Scientist: A phenylalanine stands out on one helix of this site, beside an alanine and a methionine, with polar loops nearby. The target is a Shewanella diguanylate cyclase, possibly just one domain of it, and the design is an 84-residue minibinder.

Target: MANGKIYRAACTIAITFSLLLSFSLMQAQLKPSSNIDLFDVATEGALLILGLSWLTMVLQARPDGNVTRLLIIGLLGYSLGCYMDLLDEFFINSSLPTWFSWLEKLPTPIGLLTLTLGLWLWREEQKTVNEQLRTREQFFRQHQLVDRVTKIYDCRAIRHQLDMHIKRDKQLGLVMFDIDNFNDINQQQGFKEGDILLTNIAQLLSSQLRSQDLVCRYAGDSFIVLLPNASNTFTQAMAKELKQAINQLNCQASCAEVHYQPQTEQQAIEANKLISRLNNKMKQIKLARPIAKAG

Starting binder: DRPDKERKIEQALQRIRNFVESLIELVQEDIREILEEIKEAPDDDDSDDFKRDKFKEAARELKDAREEMGDYIASSLDRIKLIL

The predicted pose of the binder on its target:
Amino acid sequence: MANGKIYRAACTIAITFSLLLSFSLMQAQLKPSSNIDLFDVATEGALLILGLSWLTMVLQARPDGNVTRLLIIGLLGYSLGCYMDLLDEFFINSSLPTWFSWLEKLPTPIGLLTLTLGLWLWREEQKTVNEQLRTREQFFRQHQLVDRVTKIYDCRAIRHQLDMHIKRDKQLGLVMFDIDNFNDINQQQGFKEGDILLTNIAQLLSSQLRSQDLVCRYAGDSFIVLLPNASNTFTQAMAKELKQAINQLNCQASCAEVHYQPQTEQQAIEANKLISRLNNKMKQIKLARPIAKAG
Amino acid sequence: DRPDKERKIEQALQRIRNFVESLIELVQEDIREILEEIKEAPDDDDSDDFKRDKFKEAARELKDAREEMGDYIASSLDRIKLIL
Repeated sequence: MANGKIYRAACTIAITFSLLLSFSLMQAQLKPSSNIDLFDVATEGALLILGLSWLTMVLQARPDGNVTRLLIIGLLGYSLGCYMDLLDEFFINSSLPTWFSWLEKLPTPIGLLTLTLGLWLWREEQKTVNEQLRTREQFFRQHQLVDRVTKIYDCRAIRHQLDMHIKRDKQLGLVMFDIDNFNDINQQQGFKEGDILLTNIAQLLSSQLRSQDLVCRYAGDSFIVLLPNASNTFTQAMAKELKQAINQLNCQASCAEVHYQPQTEQQAIEANKLISRLNNKMKQIKLARPIAKAG
Repeated sequence: DRPDKERKIEQALQRIRNFVESLIELVQEDIREILEEIKEAPDDDDSDDFKRDKFKEAARELKDAREEMGDYIASSLDRIKLIL
């Protein structure tokens, strides 16, 4: 993706710069070598190289979008102006048409103004992203949406976050884990040991997740993991890895997963309906599971 | 204490490896299915738009997998630093 955009941009620039050079060679006279100021050529060449370098960095760093287009247009304008200033060092301009001098003088200031607007919009994007992350953590603490046993978030937090992500119209994944035979663990080892197991599972799940991901305790022996902006394959891979990690704690868990893609849904969906789908898949998995061997 | 940290780091690295392998396998299966749909499509004007959309779908899935894998690995390495 980024290499293709860079290649197309490089080809466009090479063609444009070659055409402008050819026009100057055909219509203008070269300066004698004694009239060429090498210091001016070096400084103007450096400015052009910087403009092209910044363009390459923007193409590599930014996804497609309106802010990216403004940055590209601005840098192209600046680079064109620098190139025309460099050409001016080698040619006698009095033989060129008047419109050609506009190509020399206008692209740089217009490009820099456009670039300044693009950079200002980029800064506002970064501010918004940073505020959203900080506000999520403060909201959960303020509203005391934390499970007392495991110290992770409870089911009210997951519903709130699901509703927010559904409104953003972005894909997501949900994974549920249900600890097999948890009641037997409580009966054999006591409720205190059961609570310790739940806390260990909560810590393990939290340690395997991305910073934007959320884990909550849904019911007594169940956990739900929310994976914002996750593809179906990512959701499946994460579910498999988390299940294997739980197995390393000497317990078994049943695992169900749901992937939400808003483009394939015909109507807006509520968080409770996604959770109901997840519950129904868990029921199907438990009913389809063969009788466990005696251990 | 140091042998326990080494064991935790080895487990974390193995989990990263297992996740990456699982993601690659699932993506490969999806891409194979997309390519089979392209191969089975008839050669006419209506199927040319279908084939282009399917190639775009495959490219998007590969791009998403690359970005998600990088994000997961980065998060996992940050957590390994906390063990150290």

How do they meet?

Colleague: All structures and outcomes here are computed, and none is measured. The binder's first helix lays F19, L23 and L26 across the target's T233 to E241 stretch. Its second helix brings E68, D71 and R79 to the target's loops and Y72 to M238.

Scientist: What does the mutation E68→K do?

Colleague: Predicted affinity falls sharply. The binder's E68 hydrogen-bonds to the side chain and backbone of the target's S231 and rests against F234. With lysine, no reliable pose emerges. It cannot accept those bonds, and the target's R210 may repel it.

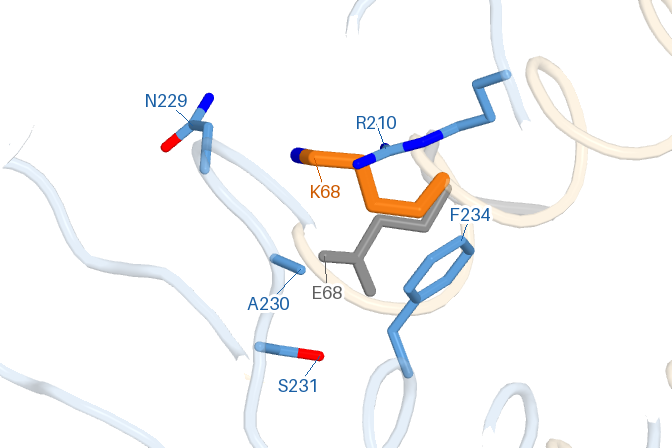
E68→K overlaid on the earlier pose near the target's S231 and F234, with the old side chain gray, the new one orange and target residues blue. In every panel, a dashed line is a polar contact in that particular model; the description keeps to bonds found in a majority of the models.

Scientist: And S75→P + R79→Y?

Colleague: The pair underperforms badly in silico, with no dependable pose. The binder's S75 only grazes the target's R210 and S211, but R79 hydrogen-bonds to the backbone of S207 and L209. Proline could distort the helix, and tyrosine cannot reproduce arginine's bonding, so either might be responsible.

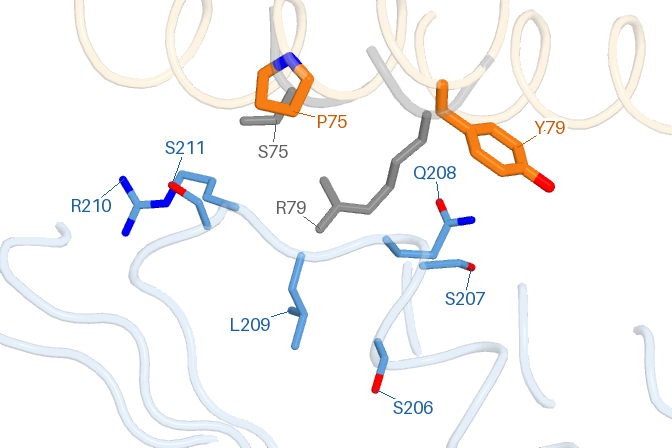
S75→P + R79→Y overlaid on the earlier pose beside target residues S206 to S211.

Scientist: How about R15→T?

Colleague: Predicted affinity holds about level. Threonine keeps arginine's contact with the target's Q208 but loses its hydrogen bond to Q248, which therefore seems dispensable.

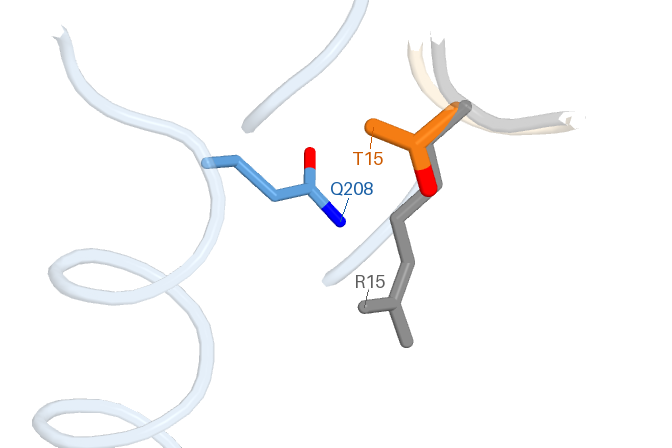
R15→T beside the target's Q208, with the old binder overlaid on the new pose.

Scientist: And R15→I?

Colleague: It performs much like the working design in silico. Isoleucine also touches Q208 without bonding to Q248, and its hydrophobicity brings no evident benefit.

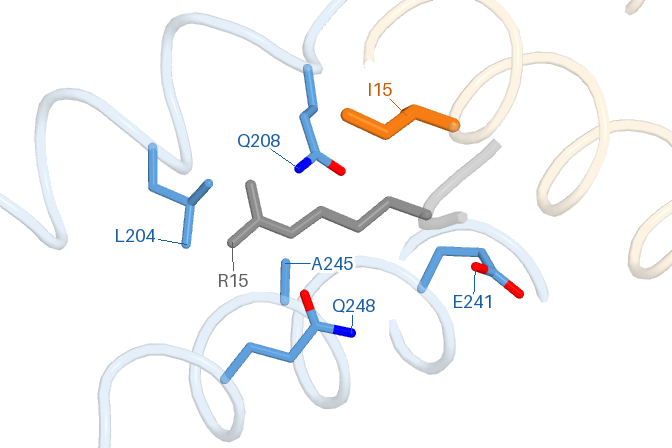
R15→I near the target's Q208, E241 and Q248.

Scientist: What about R15→A + L26→M?

Colleague: Predicted affinity barely moves. Even alanine reaches Q208. Methionine keeps leucine's contacts with the target's Q236 and A237 and trades T233 for K240, while the binder's D30 and E61 pick up hydrogen bonds to T233. The starting sequence remains the working design.

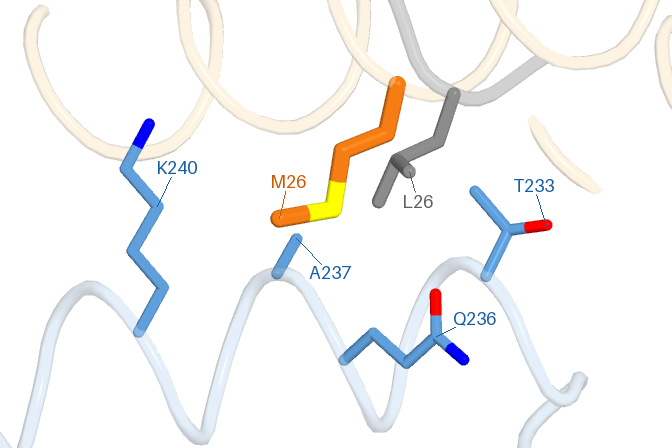
L26→M among the target's T233, Q236, A237 and K240.

Scientist: How does S22→A + R79→E fare?

Colleague: Predicted affinity drops steeply, and the model cannot place the binder with confidence. The binder's S22 originally sits against the target's A237, a contact alanine could plausibly make. I suspect R79→E, since glutamate cannot donate hydrogen bonds to backbone carbonyls, but this trial doesn't separate the two.

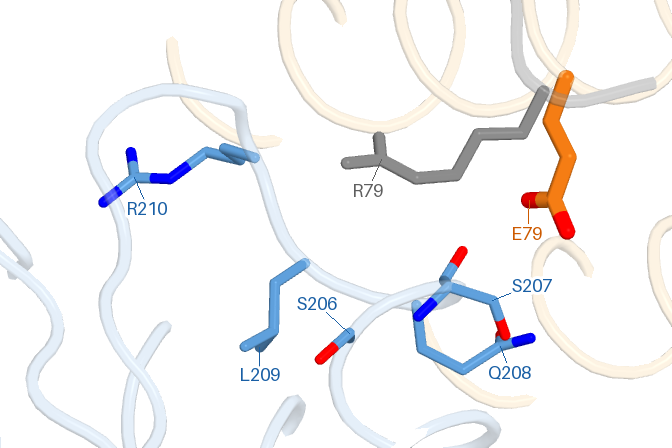
R79→E overlaid on the earlier pose beside target residues S206 to R210.

Scientist: What does L26→H give?

Colleague: It underperforms in silico. Histidine keeps Q236 and A237 but loses T233 without gaining K240, although D30 and E61 again bond to T233. A polar ring may be a poorer cover for the target's A237.

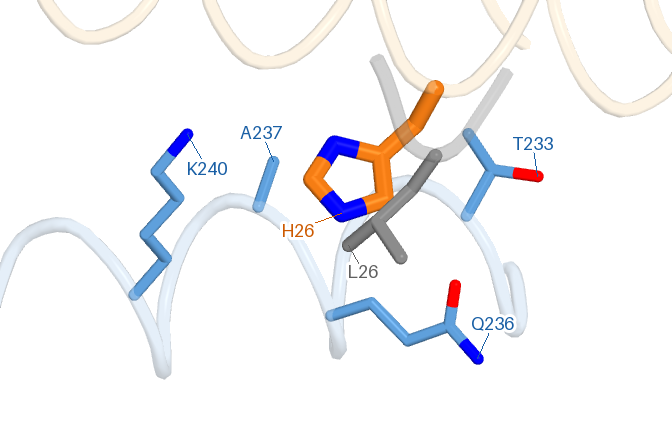
L26→H near the target's T233, Q236, A237 and K240.

Scientist: And F19→I + S75→D?

Colleague: Predicted affinity falls. The binder's F19 spans the target's F234, A237, M238 and E241, whereas isoleucine reaches only M238 and E241. Aspartate gains hydrogen bonds to the target's S211, but the binder's D71 loses its salt bridge with R210 and its bond to Q212. Either mutation could account for the decline.

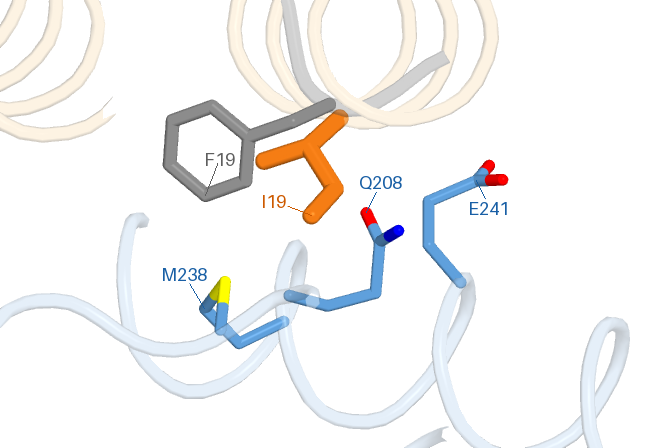
F19→I near the target's Q208, M238 and E241, with the old binder overlaid on the new pose.

Scientist: What happens with R15→T + R79→S?

Colleague: It underperforms by a wide margin in silico and has no trustworthy pose. Since R15→T alone is neutral, this points to R79→S. Serine is probably too short to reach the backbone of the target's S207 and L209.

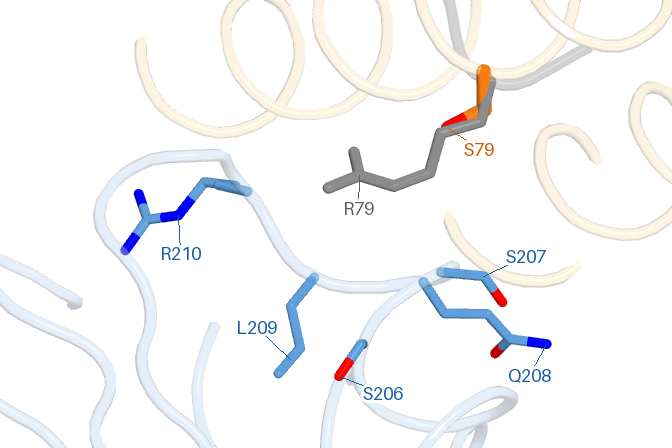
R79→S beside target residues S206 to R210.

Scientist: How about E68→L?

Colleague: Predicted affinity rises, and this becomes the working design. Leucine gives up glutamate's hydrogen bonds to S231 and nestles against the target's A230, S231 and F234. Nonpolar contact beside that ring seems worth more than the bonds, perhaps because no charge has to shed its water.

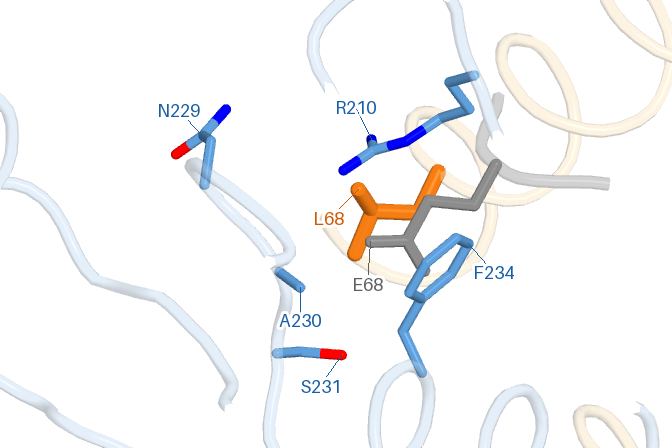
E68→L against the target's A230, S231 and F234.

Scientist: And from there, L68→D?

Colleague: Predicted affinity falls a long way, with no convincing pose. Aspartate replaces leucine's nonpolar surface with a charge, and being shorter than glutamate, it may also miss the bonds to S231.

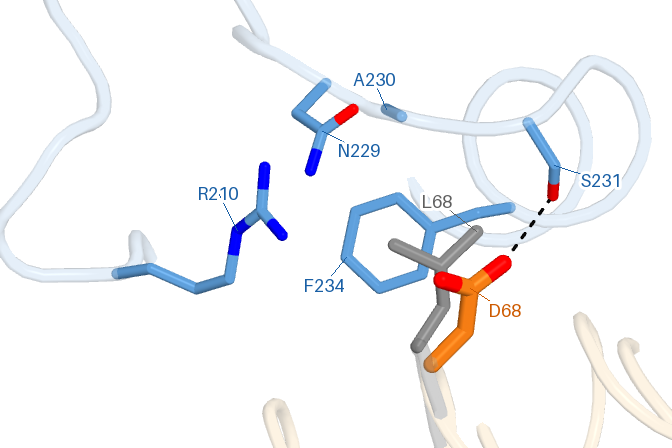
L68→D near the target's A230, S231 and F234.

Scientist: What does R66→M do?

Colleague: It underperforms the working design in silico. Neither side chain makes lasting contact with the target, so the contacts don't explain this.

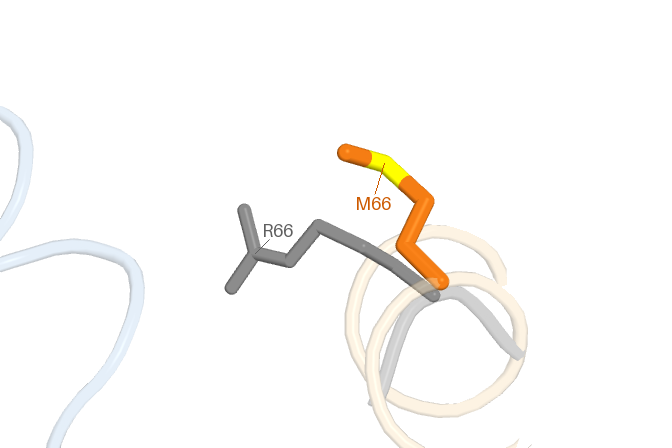
R66→M with the old binder overlaid on the new pose and no target residue close enough to draw.

Scientist: And F19→Y + R66→Q?

Colleague: Predicted affinity plunges, and the pose becomes uncertain. Tyrosine adds a hydroxyl to a ring that sits against the target's F234 and M238, where it may lack room or a bonding partner. Position 66 lies off the interface, but its mutation could still contribute.

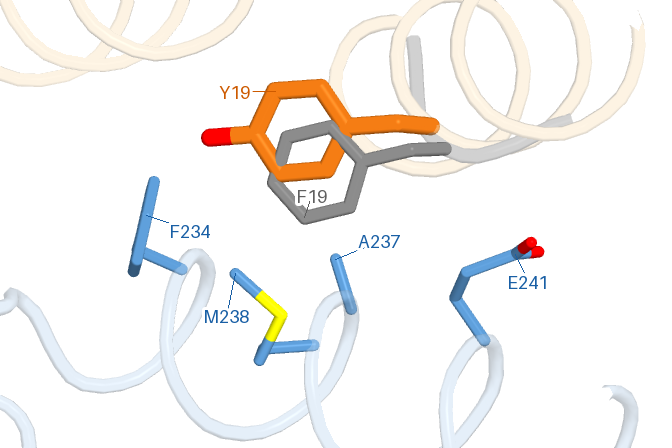
F19→Y overlaid on the earlier pose among the target's F234, A237, M238 and E241.

Scientist: What about F19→W?

Colleague: Tryptophan underperforms severely in silico, with no credible pose. The space that phenylalanine occupies between F234, A237, M238 and E241 is probably too tight for a double ring.

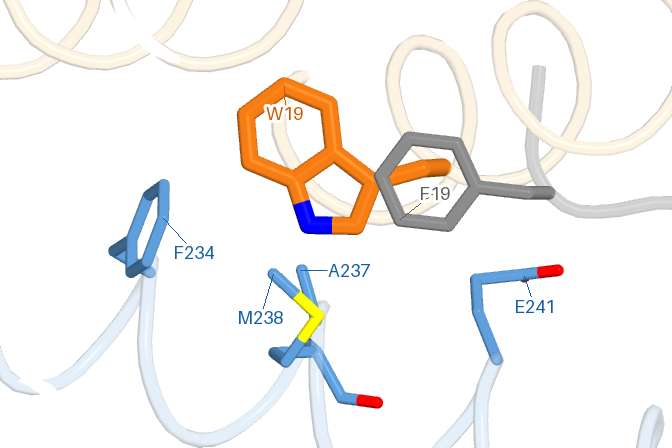
F19→W among the target's F234, A237, M238 and E241.

Scientist: And R66→E?

Colleague: Predicted affinity is essentially unchanged, and the working design keeps R66. Glutamate, like arginine, has no persistent target contact, so the sign of the charge seems to matter little here.

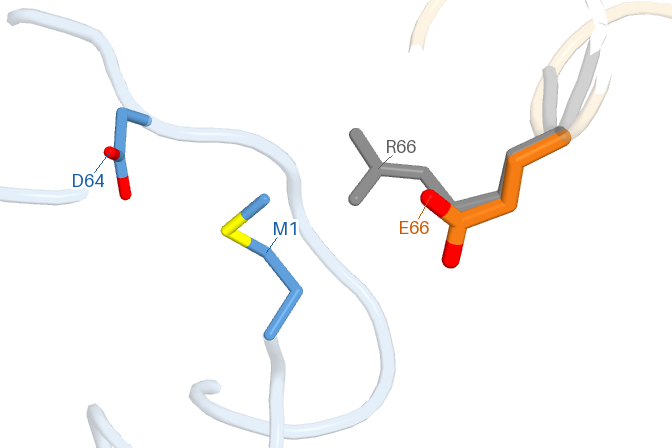
R66→E with the target's M1 and D64.

Scientist: How does F19→M + L26→F fare?

Colleague: It outperforms the working design in silico and replaces it. Methionine keeps all of F19's contacts, and its flexibility may ease the fit. Phenylalanine keeps leucine's T233, Q236 and A237 and adds the target's K240. The binder's E25 also gains a salt bridge with K240, while R15 loses its bond to Q248. Neither mutation appears alone, so the credit belongs to the pair.

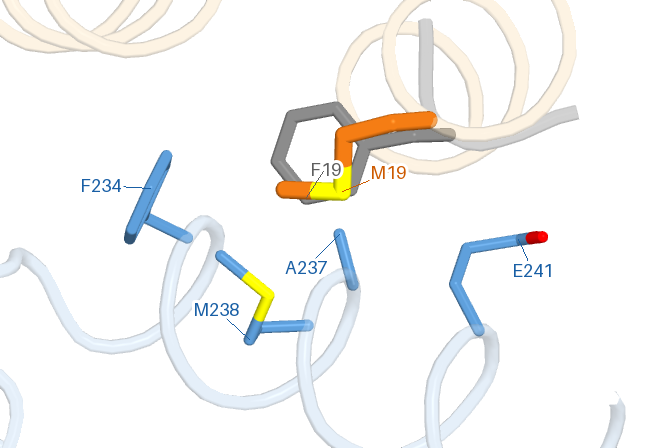
F19→M among the target's F234, A237, M238 and E241.

Scientist: Which design comes out best overall?

Colleague: The one carrying F19→M + L26→F + E68→L. Its predicted affinity is far above the start's, and its interface is modelled with confidence.

Final binder: DRPDKERKIEQALQRIRNMVESLIEFVQEDIREILEEIKEAPDDDDSDDFKRDKFKEAARELKDARELMGDYIASSLDRIKLIL

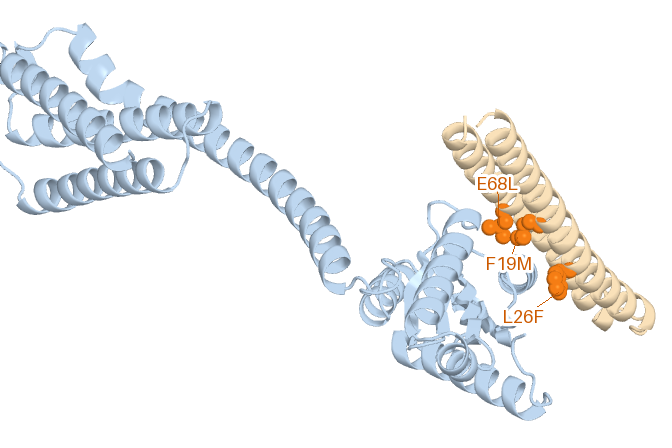
The whole final complex, with the target pale blue, the binder pale orange and side chains that differ from the start as orange spheres.

Scientist: So what does this target want from a binder?

Colleague: The predictions favor nonpolar cover around the target's F234, A237 and M238. That means methionine or phenylalanine at binder position 19 and leucine at 68, supported by L23 and Y72. At 26 they favor a sizeable hydrophobic side chain, with phenylalanine alongside M19 doing best.

Around that core, they favor keeping R79 for the backbone of the target's S207 and L209, and the final model pairs the binder's D71 and E25 with the target's R210 and K240. Position 15 tolerates varied side chains.

They disfavor tryptophan at 19, histidine at 26, lysine or aspartate at 68 and, for unclear reasons, methionine at 66. Tyrosine or isoleucine at 19 and proline at 75 also look risky, though each appears only with another mutation.